The target is the death domain of human NF-κB p105, the precursor of the transcription factor subunit p50. The binder is a nanobody that sits across several of its helices and their connecting loops. Every structure and binding outcome here is a computed prediction, not a measurement.

Target sequence: QGDMKQLAEDVKLQLYKLLEIPDPDKNWATLAQKLGLGILNNAFRLSPAPSKTLMDNYEVSGGTVRELVEALRQMGYTEAIEVIQAAS

Starting nanobody: AVQLQASGGGFVQPGGSLRLSCAASGFTFSSYGMAWFRQAPGKEREFVSSVAGEGDKTFYADSVKGRFTISRDNSKNTVYLQMNSLRAEDTATYYCAAKPYNTYVSYYDYWGQGTQVTVSS

Modelled complex:
Amino acid sequence: QGDMKQLAEDVKLQLYKLLEIPDPDKNWATLAQKLGLGILNNAFRLSPAPSKTLMDNYEVSGGTVRELVEALRQMGYTEAIEVIQAAS
Amino acid sequence: AVQLQASGGGFVQPGGSLRLSCAASGFTFSSYGMAWFRQAPGKEREFVSSVAGEGDKTFYADSVKGRFTISRDNSKNTVYLQMNSLRAEDTATYYCAAKPYNTYVSYYDYWGQGTQVTVSS
């Protein structure tokens, strides 16, 4: 169902850094909303690693890399998309 | 000047309990999320627990769930960590930390000096 395990760990680590910046649009909370996980944002915020907690939840729910890239495109987050696409 | 003062550490036998306190000053306490971290000698600092500014939501590392309880009293500008069923692997210096509510970053702005917890028979 999901294929998030195809992303290398170092690619995921790069994504976490890109999503944990003080930007009102390009952040993990906005990504969570685009991925249908926004109701969990209060829990993610309390996590020591919000982006990893979000991405782990997404992967367990059967999320795909294709849907992740589309969410990032809707956010206008070209740098994050490039990190994923360069690794493929 | 921001200060976070942790206290309540000590020497305890396995299975025992301790309650840590962290008194805060120099910032609007209710506007900050609070957390406890711990670090054993030669190891990386690790997350233990966190609590939202209003006290209504908490998060725990898997290794402490069911044994530790975080709470806060905003009238006293203090966050607490109740530690039950202590084990030798809980031995560490415990630090409280604070970061603004509704931030996206994972790092904490303010750190206390720590209090030592030693669990040994």

Numbering is sequential along each chain, with no antibody scheme. At the start, binder Phe47, Ser50 and Phe59 meet the target from Leu46 to Pro48. The binder's CDR3 loop reaches target Arg45, Glu20, Ile21 and Asn27 to Ala29. Each mutant is made from the best design so far, called the parent.

## Tyr104 to Ser

Changing binder Tyr104 to Ser gives far weaker computed binding. The tyrosine lies against target Asn27, Trp28 and Ala29, and its backbone hydrogen bonds to Trp28. The mutant has no reliable pose. Serine could make the same backbone bond, so the missing ring is the likely cause. The parent stays.

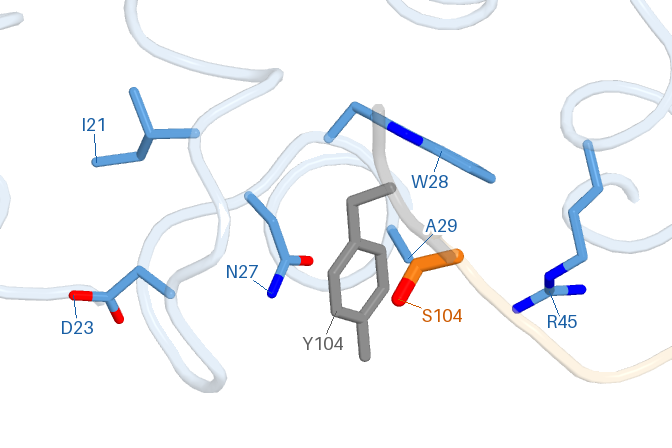
Tyr104 to Ser, with the old side chain gray, the new one orange and target residues, including Asn27, Trp28 and Ala29, blue. Dashes in these pictures mark polar contacts in a single prediction; only those that persist from model to model count as bonds in the text.

## Lys57 to Phe, Thr103 to Trp

The mutant with Lys57 to Phe and Thr103 to Trp is predicted to bind less tightly than the parent. Lys57 only grazes target Leu46, whereas Phe57 rests on target Asn42. However, Trp103 loses threonine's backbone hydrogen bond to target Arg45, which may outweigh the contacts gained. Neither edit is kept.

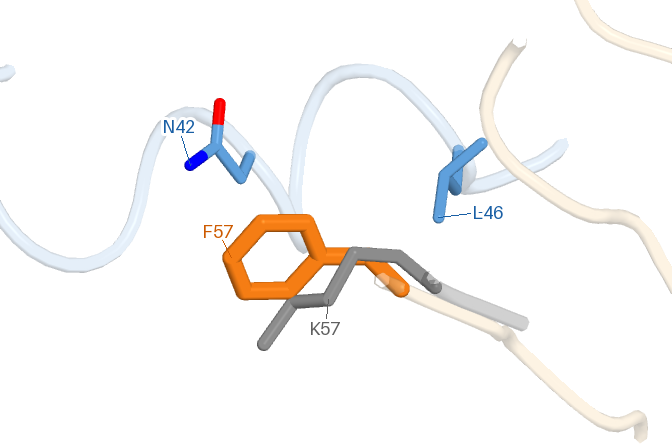
Lys57 to Phe beside target Asn42 and Leu46.

## Lys57 to Tyr, Phe59 to Tyr

Carrying Lys57 to Tyr and Phe59 to Tyr, the modelled complex appears far more stable. Tyr57 both packs against target Asn42 and hydrogen bonds to it, plausibly because a ring tipped with a hydroxyl suits an amide. Tyr59 keeps phenylalanine's contacts with target Leu46, Ser47 and Pro48, while binder Tyr101 gains contact with Leu46. The credit cannot be divided, and both edits enter the new parent.

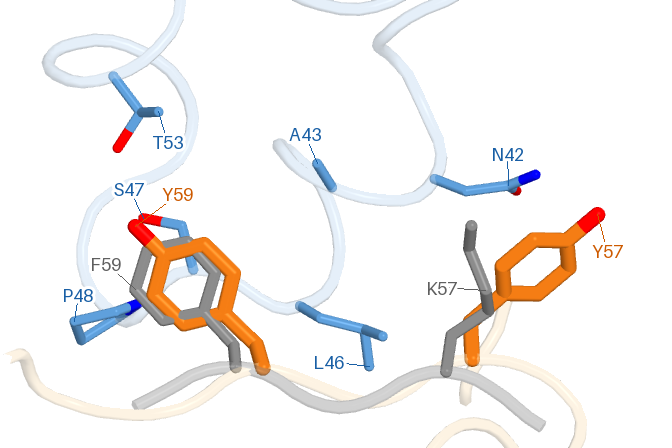
Lys57 to Tyr and Phe59 to Tyr with target Asn42, Leu46, Ser47 and Pro48.

## Ala52 to Val, Ser106 to Tyr

The binder takes Ala52 to Val and Ser106 to Tyr, and the predicted outcome is a steep decline. In the parent, Ala52 touches target Leu46 and Ser106 hydrogen bonds to target Glu20. The mutant cannot be placed with confidence. Either larger side chain might crowd the interface, and both are dropped.

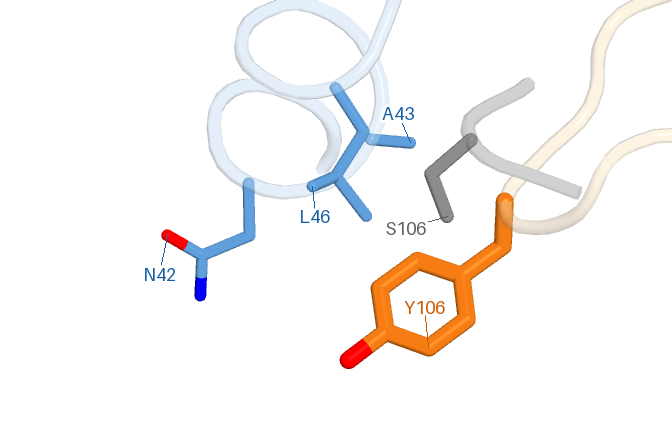
Ser106 to Tyr, with the old binder laid onto the new pose and target Asn42, Ala43 and Leu46 drawn.

## Ala52 to Phe

For Ala52 to Phe, predicted affinity falls sharply. Phenylalanine still touches target Leu46, but binder Tyr57 leaves target Asn42 for Leu46, and binder Tyr101 loses its backbone hydrogen bond to target Arg45. Bulk at 52 seems to displace useful neighbours, so the parent stands.

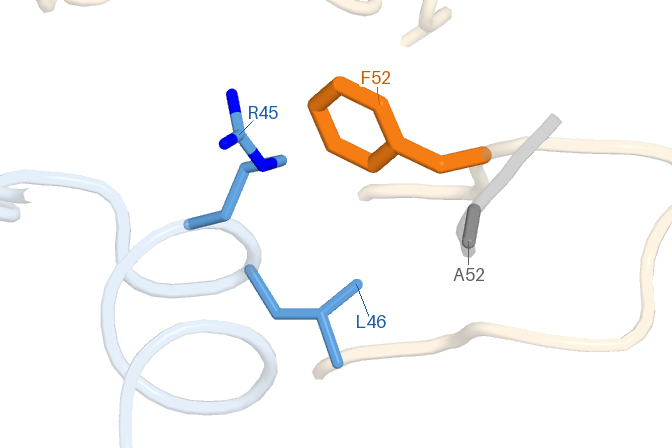
Ala52 to Phe beside target Arg45 and Leu46.

## Ser50 to Tyr, Tyr57 to Leu

Computed binding is far weaker with Ser50 to Tyr and Tyr57 to Leu. The parent's Ser50 hydrogen bonds to the backbone of target Leu46, and its Tyr57 to target Asn42. Leucine's side chain cannot make such a bond, and tyrosine is probably too long to stand in for serine, though no dependable pose emerges to check this. Neither edit survives.

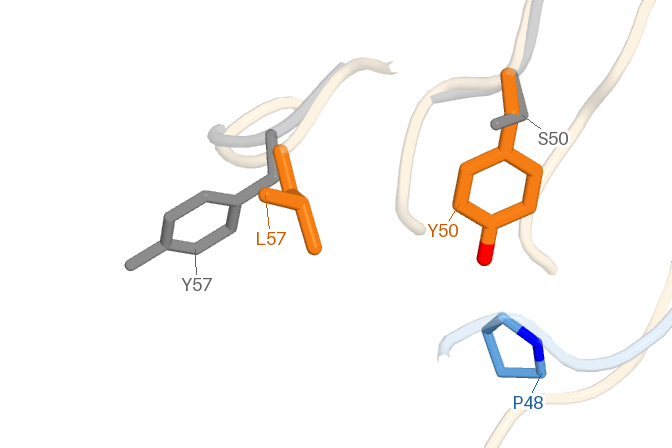
Ser50 to Tyr and Tyr57 to Leu, with the old binder laid onto the new pose and target Pro48 drawn.

## Ala52 to Ser, Val105 to Gln

With Ala52 to Ser and Val105 to Gln, the nanobody is expected to bind more tightly than the parent. Ser52 stays small and keeps alanine's contact with target Leu46. Gln105 gives up valine's packing on target Ile21 and only brushes target Glu20 and Pro50, while binder Tyr104 gains contact with Glu20. These shifts do not clearly explain the gain. Both edits carry forward.

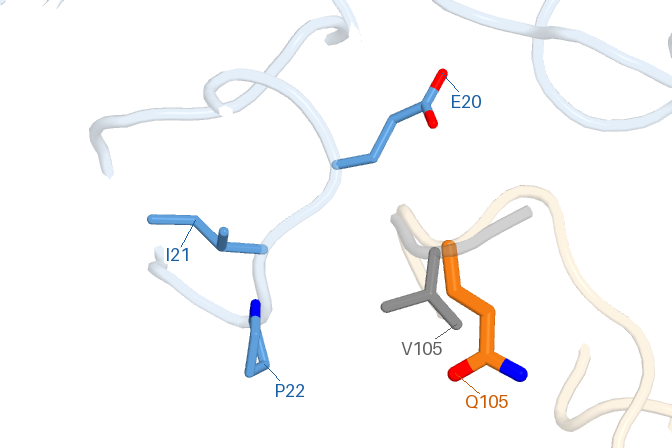
Val105 to Gln near target Glu20, Ile21 and Pro22.

## Ser52 to Phe, Tyr57 to His

With Ser52 to Phe and Tyr57 to His, the predicted complex looks far less stable. Phe52 reaches target Arg45 as well as Leu46, but binder Tyr101 stops packing against both. His57 settles on target Leu46, without tyrosine's hold on Asn42. This resembles the earlier crowding by Phe52, although either edit could contribute. The parent is unchanged.

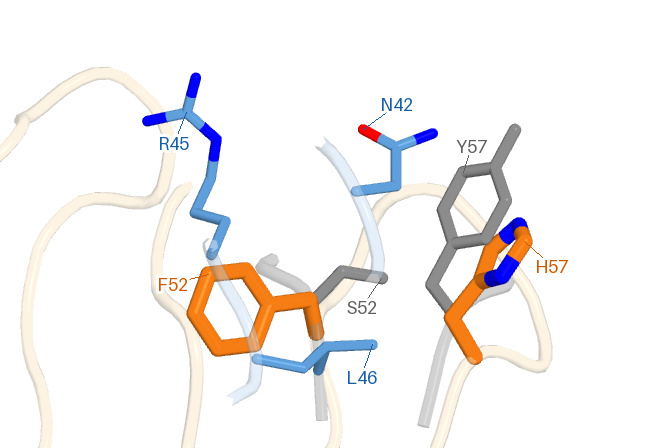
Ser52 to Phe and Tyr57 to His with target Asn42, Arg45 and Leu46.

## Ser52 to Leu, Tyr59 to Phe

The edits are Ser52 to Leu and Tyr59 to Phe, and the result is a large decline in predicted binding. Leu52 covers target Arg45 and Leu46, and again binder Tyr101 loses its packing there. Binder Tyr57 loses its hydrogen bond to target Asn42, and Phe59 lacks tyrosine's contact with target Ala43. Size at 52 is again a suspect, and both edits are discarded.

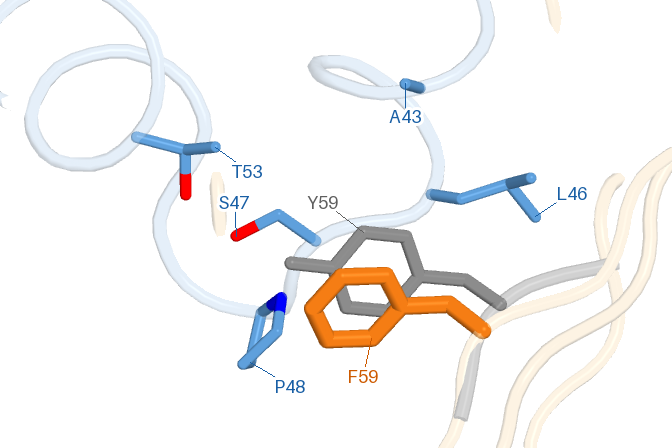
Tyr59 to Phe beside target Ala43, Leu46, Ser47 and Pro48.

## Tyr59 to Trp, Ser106 to Arg

For Tyr59 to Trp with Ser106 to Arg, modelled affinity drops steeply. Trp59 touches the same target residues as tyrosine. Arg106 trades serine's hydrogen bond to target Glu20 for one to the backbone of target Pro48, and adds packing nearby. Yet binder Tyr57 loses its bond to target Asn42, and binder Tyr101 and Tyr104 lose some packing. The new contacts apparently fail to compensate, and the parent stays.

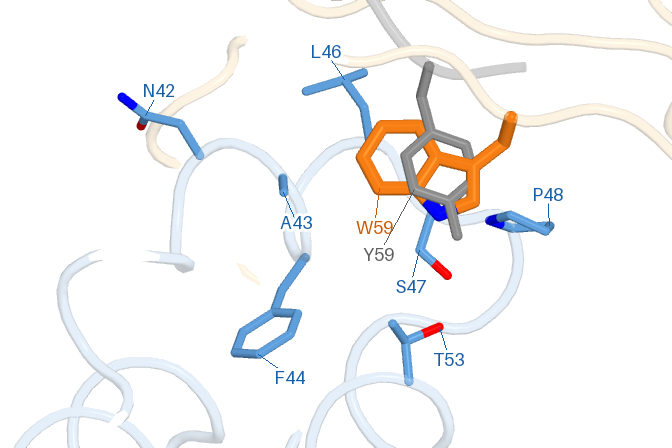
Tyr59 to Trp among target Asn42, Ala43, Leu46, Ser47 and Pro48.

## Gly33 to Ile

Gly33 to Ile gives slightly tighter computed binding. This CDR1 glycine makes no steady target contact, whereas isoleucine reaches target Arg45 and Leu46. A hydrophobic branch should suit both leucine and arginine's carbon stem. Binder Tyr101 loses contact with Leu46, perhaps limiting the benefit. This mutant becomes the parent.

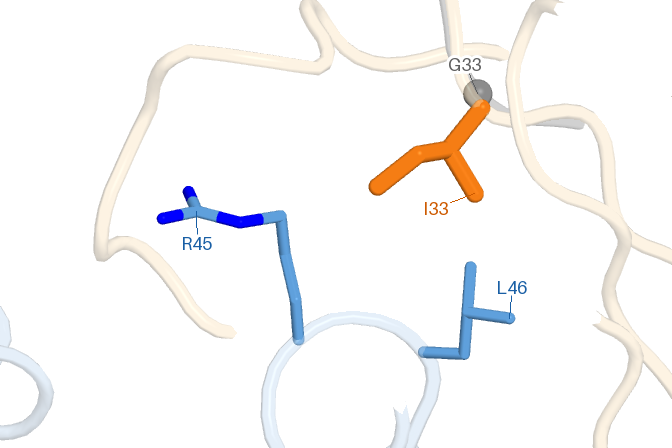
Gly33 to Ile beside target Arg45 and Leu46.

## Lys99 to Tyr, Tyr104 to Val

The mutant with Lys99 to Tyr and Tyr104 to Val is predicted to bind far less tightly. The parent's Lys99 only skims target Arg45, but its Tyr104 lies against target Glu20, Asn27, Trp28 and Ala29. As with serine at 104, no trustworthy pose remains, which points to the lost ring without clearing Tyr99. Neither edit is kept.

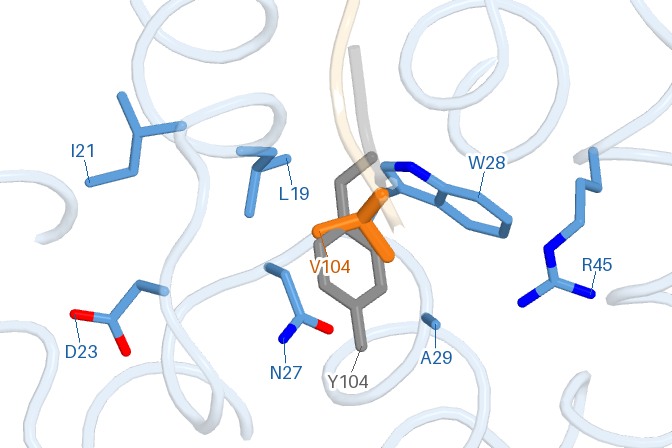
Tyr104 to Val near target Asn27, Trp28 and Ala29.

## Asn102 to Glu, Ser106 to Arg

Carrying Asn102 to Glu and Ser106 to Arg, the modelled complex appears about as stable as the parent, which is retained. Either residue at 102 hardly meets target Arg45. Ser106 makes only glancing contacts in this parent, while Arg106 lies on target Glu20 and Ala49 and hydrogen bonds to the Pro48 backbone, for no net gain. Arginine's apparent tolerance here suggests that Trp59 drove the earlier decline.

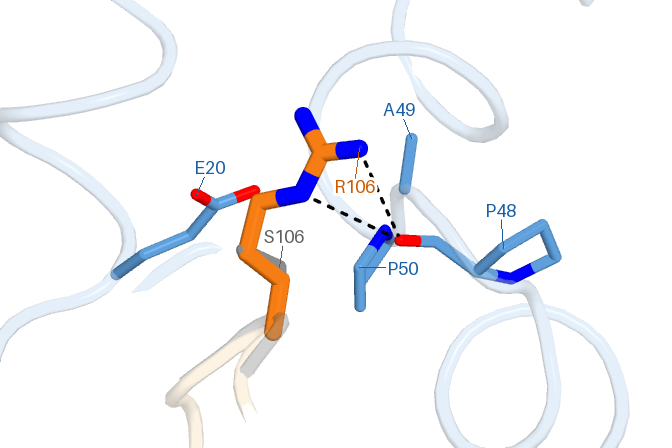
Ser106 to Arg with target Glu20, Pro48, Ala49 and Pro50.

## Tyr59 to Leu, Ser106 to Leu

The binder takes Tyr59 to Leu and Ser106 to Leu, and predicted binding declines greatly. The parent's Tyr59 spans target Ala43, Leu46, Ser47 and Pro48, while its Ser106 is barely engaged. Losing the flat ring seems the likelier cause, but the mutant's pose is too uncertain to tell. The parent stays.

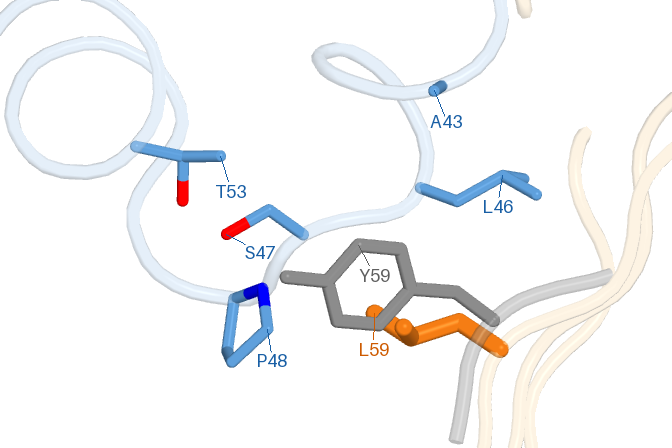
Tyr59 to Leu beside target Ala43, Leu46, Ser47 and Pro48.

## What the target wants

The best design of the series combines Gly33 to Ile, Ala52 to Ser, Lys57 to Tyr, Phe59 to Tyr and Val105 to Gln. It is predicted to bind far better than the start.

Final sequence: AVQLQASGGGFVQPGGSLRLSCAASGFTFSSYIMAWFRQAPGKEREFVSSVSGEGDYTYYADSVKGRFTISRDNSKNTVYLQMNSLRAEDTATYYCAAKPYNTYQSYYDYWGQGTQVTVSS

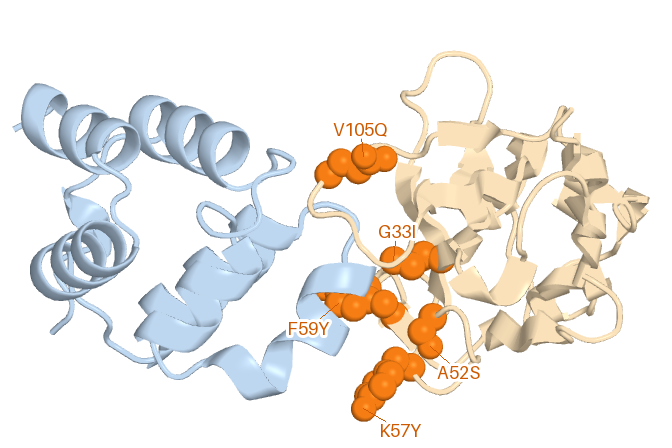
The whole final complex, with the target pale blue, the binder pale orange and side chains that differ from the start as orange spheres.

The predictions favor an interface carried by binder tyrosines: Tyr104 against target Asn27 to Ala29, Tyr59 across target Ala43 and Leu46 to Pro48, and Tyr57 and Tyr101 hydrogen bonding to target Asn42. Around target Leu46, they favor small side chains at binder positions 50 and 52, with a slight benefit from hydrophobic Ile33. Binder Phe47 rests on target Pro48, and the backbones of binder Tyr101 and Thr103 hold target Arg45.

The clearest things to avoid are bulk at 52 and loss of the ring at 104. Replacing Tyr57 or Tyr59 also fares badly, though always alongside another edit. Extra contacts alone do not ensure a better prediction, especially when they cost the hydrogen bond between binder Tyr57 and target Asn42.